Substitutions in a minibinder against an RNA polymerase sigma24 factor

The starting design is a helical minibinder of 72 residues that lays its first helix across several helices of the target, an RNA polymerase sigma24 factor from Actinomycetes. All structures here are predicted, and every binding outcome is computed from them rather than measured.

Target: MRKEAEFTAFAQAAAPRLRQIAYLMCRDWHLAQDLTQTALTKMYLAWPRITRRDHDPFAYARKTLLNSLLDHKRLRSTTEVTTDHIPDHTPDAPHHATTTDTRLTLIDALAQLTPRDRAIVLLRYWEDHTIETTADILGVTNSVIKTQSMRALATLRAHLHHTDQPAH

Starting design: SLEDEIADLEKEVFIIELQIMMGEMVYGLPQFLVDNGLGSEAEVKEAEENMAALSKKYDRYKAKLDAKLAER

The predicted pose of the binder on its target:
Amino acid sequence: MRKEAEFTAFAQAAAPRLRQIAYLMCRDWHLAQDLTQTALTKMYLAWPRITRRDHDPFAYARKTLLNSLLDHKRLRSTTEVTTDHIPDHTPDAPHHATTTDTRLTLIDALAQLTPRDRAIVLLRYWEDHTIETTADILGVTNSVIKTQSMRALATLRAHLHHTDQPAH
Amino acid sequence: SLEDEIADLEKEVFIIELQIMMGEMVYGLPQFLVDNGLGSEAEVKEAEENMAALSKKYDRYKAKLDAKLAER
């Protein structure tokens, strides 16, 4: 199979998952699409090196994407300011009610995390990676992942829980 | 112990709830992309299947948690 056909098949399979990660990180659809395209372009240029037997191409693409997201100055500004340009599309699921309030509550909760802690949550619980794989992707120790994922989950739990107001 | 089992299930249920909320945020993207000529119906179907699987997992783990709470 030609290398270009191999890359095209990979890119078609990977792009939706990469866009999901980027969107959860930055909550800006246009930025998420742009950074995903940039990551795939870098993958194309480095394809022969990446496809050696010891590399997972999706893992490389995800690491490339996350590095650009974590280093992006616009991301820091965007993640501190709630954007109103998030597409309002709901999966056609018969019994799970998706509400605007639920989505906005998650957006606010994720904004409470640092970009690195947000990436940890996404890698661990959205992408279902091990602590070791997550540590490798982010260039930190396993101990950092363990500690920061626990703190990040606690932050999200506190923000997302319904807490009775004592004054009511 | 029973309390350890309950705590573990509460954590699992919360993680699944978080996964559902993240899915509701992102699984609309495939349909948006198809509507704008950038994606495929296969991506929309996969998103729907993923969300359904999360809902089933939630129901299963919630039932386990409720059963353990009844044992208290």

At one end of the interface, binder Phe14 and Leu18 rest on target Leu156, while binder Gln19 hydrogen-bonds to the backbone of target Tyr125. In the middle, binder Met21, Met22, Met25 and Val26 cover a hydrophobic surface that includes target Leu24, Leu106 and Trp126. Farther along, binder Leu29 and Leu33 meet target Trp29, and Glu43 on the binder's second helix forms a salt bridge with target Arg19. Each design is made from the best so far, called the reference, and compared with it.

Design 1. With E48K, the modelled complex seems about as tightly bound as the start. Position 48, on the binder's second helix, makes no lasting target contact as glutamate or lysine, which probably explains why reversing its charge matters little. The substitution is not kept.

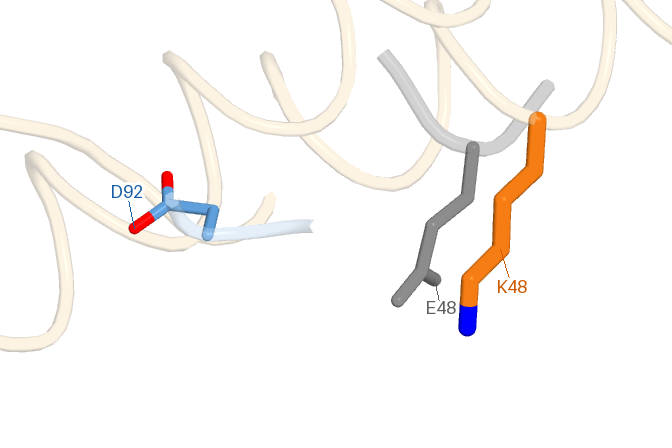
E48K is shown with the old side chain in gray, the new one in orange and target Asp92 in blue. Dashes in these pictures mark polar contacts in a single prediction; the description keeps to bonds found in a majority of the models.

Design 2. The substitution is E48R, and the binder's predicted hold is neither tighter nor looser. Arginine offers more hydrogen-bond donors than lysine, yet it too finds no steady partner. The starting design remains the reference.

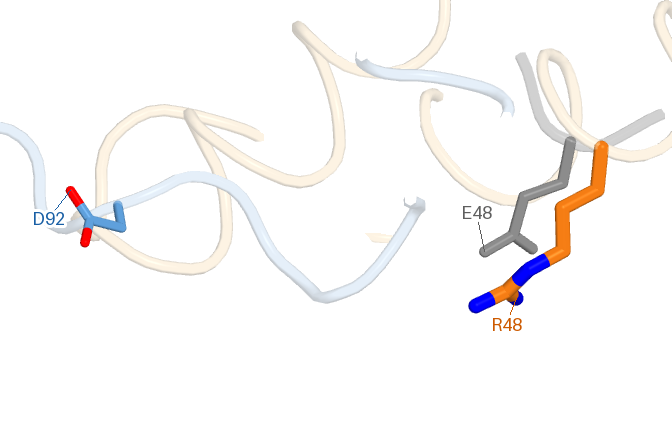
E48R is shown with target Asp92.

Design 3. M22F and F32V, both on the first helix, move predicted binding downward. Binder Phe22 keeps methionine's contacts with target Leu24, Leu106 and Trp126 and adds Leu110, Val121 and Leu122. However, binder Met25 loses target Ile107, and binder Val32 lacks phenylalanine's contact with target Pro87. The rigid ring at 22 may disturb nearby packing, but either substitution could be responsible, and neither is kept.

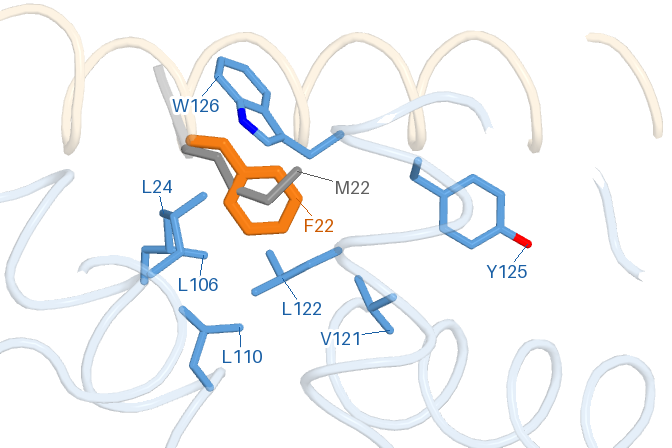
M22F is shown among target Leu24, Leu106, Leu110, Val121, Leu122 and Trp126.

Design 4. With L29R and F32Y, the modelled complex seems more tightly bound. Late in the first helix, binder Arg29 gives up leucine's packing against target Tyr23 and Trp29 and lies near the like-charged target Arg103. Binder position 32 leaves target Pro87 and only grazes His30. These contacts do not explain the gain. It may come from a shift in pose, which lets binder loop residue Leu38 meet target Trp29 and Gln33 and form a backbone hydrogen bond with target Arg19. Both substitutions enter the reference.

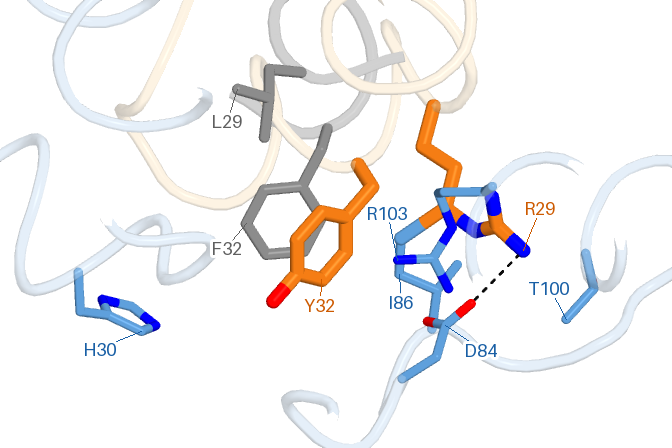
L29R and F32Y are shown with target His30, Asp84 and Arg103, the old binder overlaid on the new pose.

Design 5. M25Y leaves the predicted hold about the same. In the middle of the interface, binder Met25 touches target Tyr23, Leu24, Leu106, Ile107 and Leu110. Tyrosine hydrogen-bonds to target Tyr23 and reaches Arg103 but loses Leu106 and Leu110, while binder Leu38 parts from target Arg19 and Trp29. Gains and losses plausibly cancel, and the reference stands.

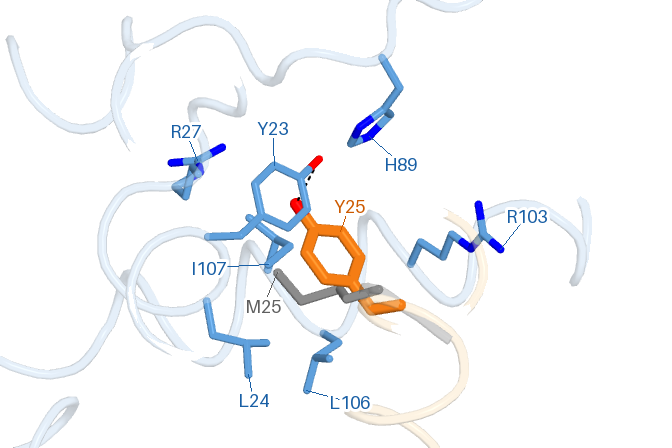
M25Y is shown with target Tyr23, Leu24, Arg103, Leu106 and Ile107.

Design 6. K11R and F14R send predicted binding sharply downward. In the reference's first helix, Lys11 only brushes target Leu153, whereas Phe14 lies against target Leu156, Arg157 and Leu160. The variant cannot be placed reliably, so its contacts are unknown. Putting a positive charge against leucines and another arginine is the likelier cause, although the pairing prevents a firm assignment. Both are discarded.

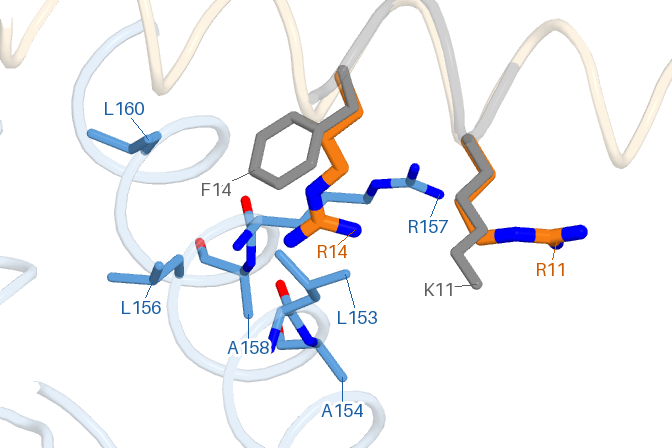
K11R and F14R are overlaid on the earlier pose, with target Leu153, Leu156, Arg157 and Leu160.

Design 7. With M25Y and S40D, the modelled complex seems about as tightly bound as the reference. Binder Tyr25 covers much the same surface as methionine, exchanging target Leu110 for Arg103. Binder loop position 40 has no regular target partner as serine or aspartate. Neither substitution is carried forward.

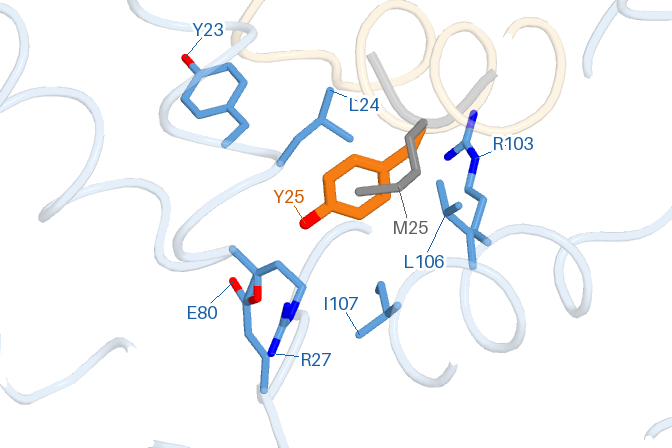
M25Y is shown amid target Tyr23, Leu24, Arg27, Arg103, Leu106 and Ile107.

Design 8. The substitutions are F14M and V26S, and the predicted hold is far looser. The binder loses both the ring lying on target Leu156, Arg157 and Leu160 and the valine lying on target Gln20, Leu24 and Trp126. No dependable pose emerges. Flexible methionine and small, polar serine may each cover these patches poorly, but their effects cannot be separated. The reference is unchanged.

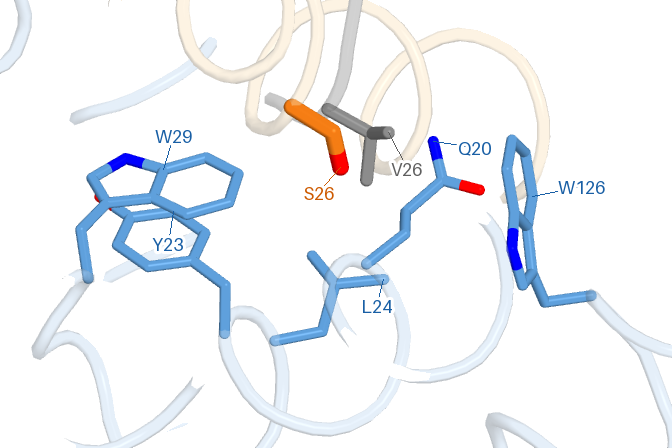
V26S is shown with target Gln20, Leu24 and Trp126.

Design 9. Y32S and L38Y move predicted binding in neither direction. Binder Ser32 gives up only a glancing contact with target His30. In the binder's loop, Tyr38 merely brushes target Arg19, losing leucine's backbone hydrogen bond there and its packing against target Trp29 and Gln33. Those contacts therefore look dispensable, which weakens the explanation offered for design 4. Neither substitution is kept.

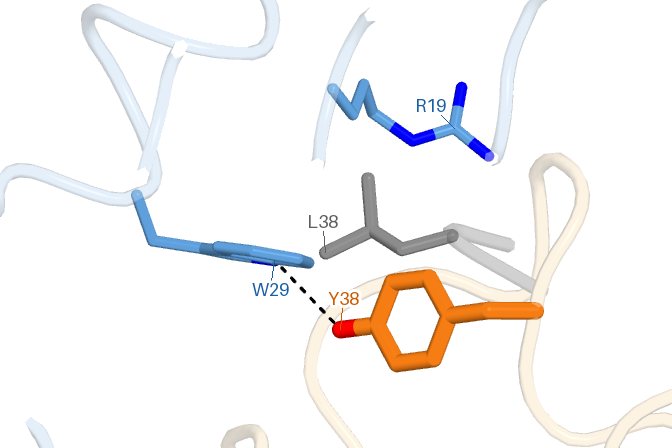
L38Y is shown with target Arg19 and Trp29, the old binder overlaid on the new pose.

Design 10. With L18Y, the complex is predicted to be far more loosely bound. Leu18, on the binder's first helix, rests against target Leu156, and the tyrosine variant has no reliable placement. This hydrophobic site probably cannot accommodate a larger ring tipped with a hydroxyl. Leucine stays.

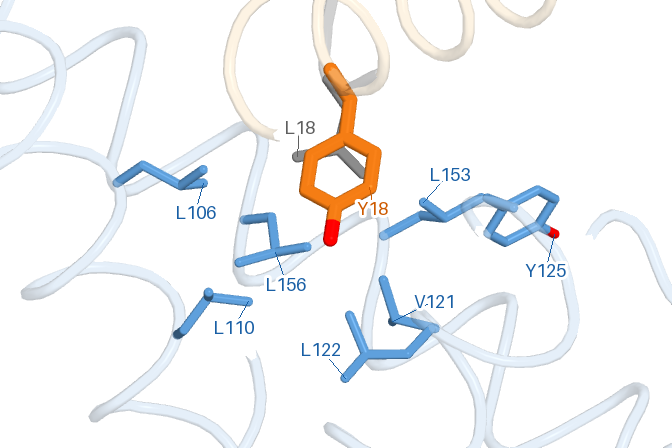
L18Y is overlaid on the earlier pose, with target Leu106, Val121, Tyr125, Leu153 and Leu156.

Design 11. F14V and I15S make the predicted hold much looser. Binder Val14 no longer reaches target Leu156, Arg157 or Leu160. Binder Ser15 only skims target Tyr125, where isoleucine lies against both Tyr125 and Leu153, and the pose shifts. Shortening both neighbors presumably removes too much hydrophobic contact, so the pair is dropped.

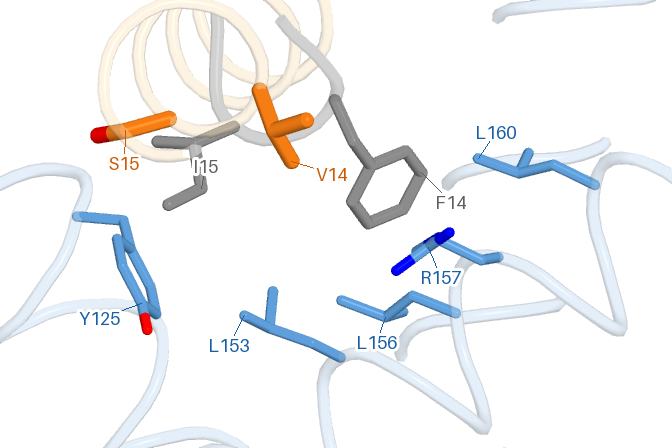
F14V and I15S are shown with target Tyr125, Leu153, Leu156, Arg157 and Leu160.

Design 12. E24Q moves predicted binding upward. Glu24, on the reference's first helix, has no steady target contact, while glutamine lightly touches target Thr102 and Arg103. Binder Val26 gains target Trp29, and binder Tyr27 loses its packing against target Gln20 and Trp126. A neutral amide may be easier to shield from water at the interface edge, though the contacts offer no clear explanation. Gln24 joins the reference.

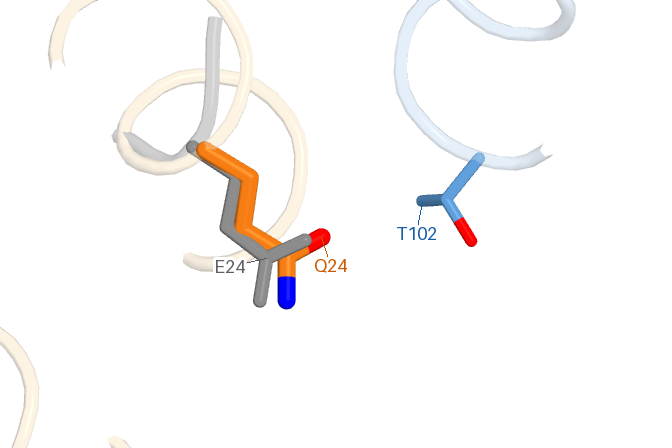
E24Q is shown with target Thr102.

Design 13. With M25Y and P30L, the modelled complex seems more tightly bound. Binder Tyr25 keeps target Tyr23, Leu24, Arg103, Leu106 and Ile107 but loses Arg27 and Leu110. Binder Leu30 grazes target Gln20 and Trp29, where proline has no lasting contact. The pose shifts, moving binder Arg29 away from target Arg103 and onto Tyr23 and Trp29. Because M25Y is neutral in designs 5 and 7, removing a proline from the first helix is a plausible cause, but P30L is not tested alone. Both are carried forward.

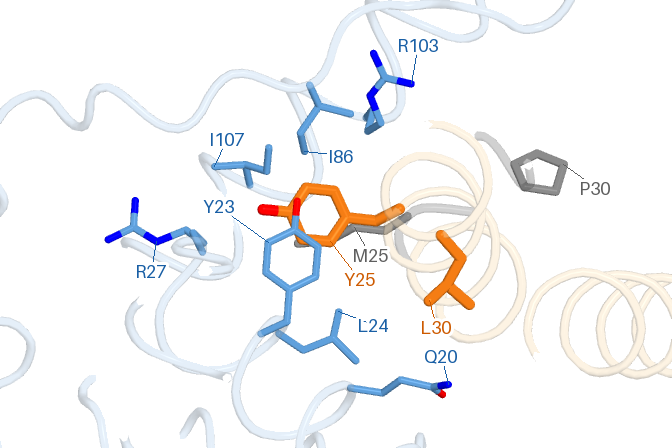
M25Y and P30L are shown with target Gln20, Tyr23, Leu24, Arg103 and Ile107.

Design 14. The substitutions are K11R and M22Q, and the predicted hold is far looser, with no trustworthy pose. Binder Lys11 only skims target Leu153 and Arg157, but binder Met22 sits among target Leu24, Leu106 and Trp126. Burying a polar amide there is probably costly, although K11R, also present in design 6, may contribute. Neither is kept.

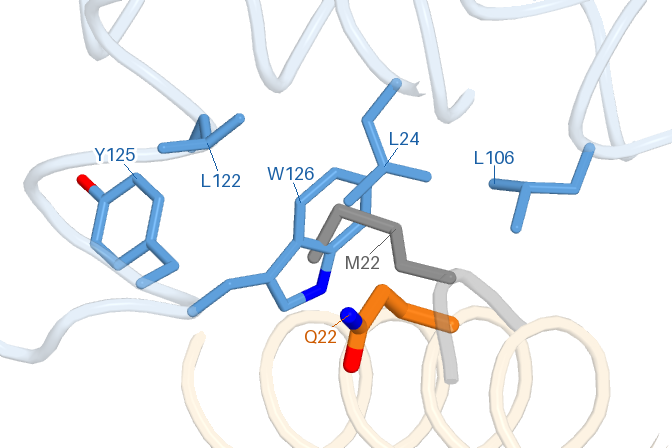
M22Q is shown with target Leu24, Leu106 and Trp126.

Design 15. M22I moves predicted binding downward. Isoleucine still touches target Leu24, Leu106 and Trp126, but the pose shifts and binder Glu43 loses its hydrogen bond to target Gln20. Hydrophobicity alone appears insufficient, and the site may prefer a flexible, unbranched chain. Methionine stays.

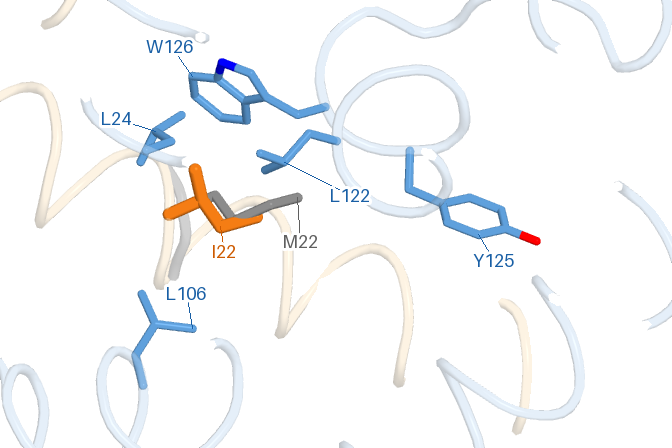
M22I is shown with target Leu24, Leu106, Leu122 and Trp126.

Design 16. With D35Q, the modelled complex seems about as tightly bound as before. Position 35, late in the binder's first helix, makes no steady target contact with either side chain, so its charge appears unimportant. The reference stands.

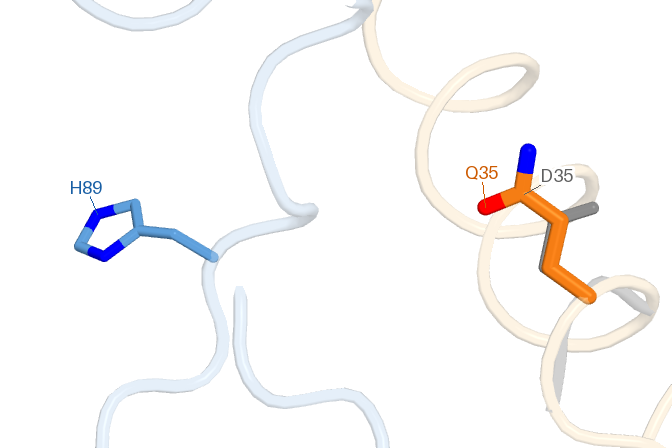
D35Q is shown with target His89.

The best overall is design 13, which carries E24Q, M25Y, L29R, P30L and F32Y. Its interface is confidently modelled, and it is predicted to bind far better than the start.

Final design: SLEDEIADLEKEVFIIELQIMMGQYVYGRLQYLVDNGLGSEAEVKEAEENMAALSKKYDRYKAKLDAKLAER

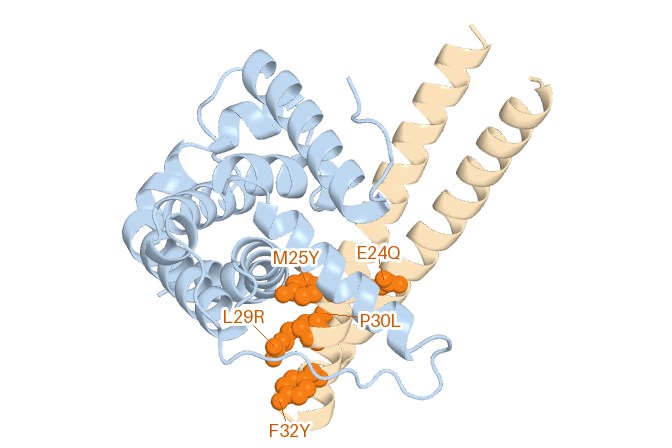
The final complex is shown with the target in pale blue, the binder in pale orange and the substituted side chains as orange spheres.

The predictions favor a continuous hydrophobic face on the binder's first helix. It needs a large nonpolar side chain such as Phe14, beside Ile15 and Leu18, to cover target Tyr125, Leu153, Leu156 and Leu160. Binder Met21, a flexible and nonpolar Met22, and Val26 extend that face over target Leu24, Leu106 and Trp126, while position 25 accepts methionine or tyrosine.

Polar contacts border this face in the final model. Binder Gln19 bonds to the backbone of target Tyr125, binder Glu43 pairs with target Arg19, and binder Arg29 hydrogen-bonds to target Tyr23 and forms a salt bridge with Asp84, though none is tested alone. The predictions also favor glutamine over glutamate at binder position 24 and, alongside Tyr25, leucine over proline at 30. The substitutions tried at 35, 38, 40 and 48 make little difference. The changes to avoid are tyrosine at 18, replacement of Met22, and combinations that shrink or add polarity to binder positions 14, 15 and 26.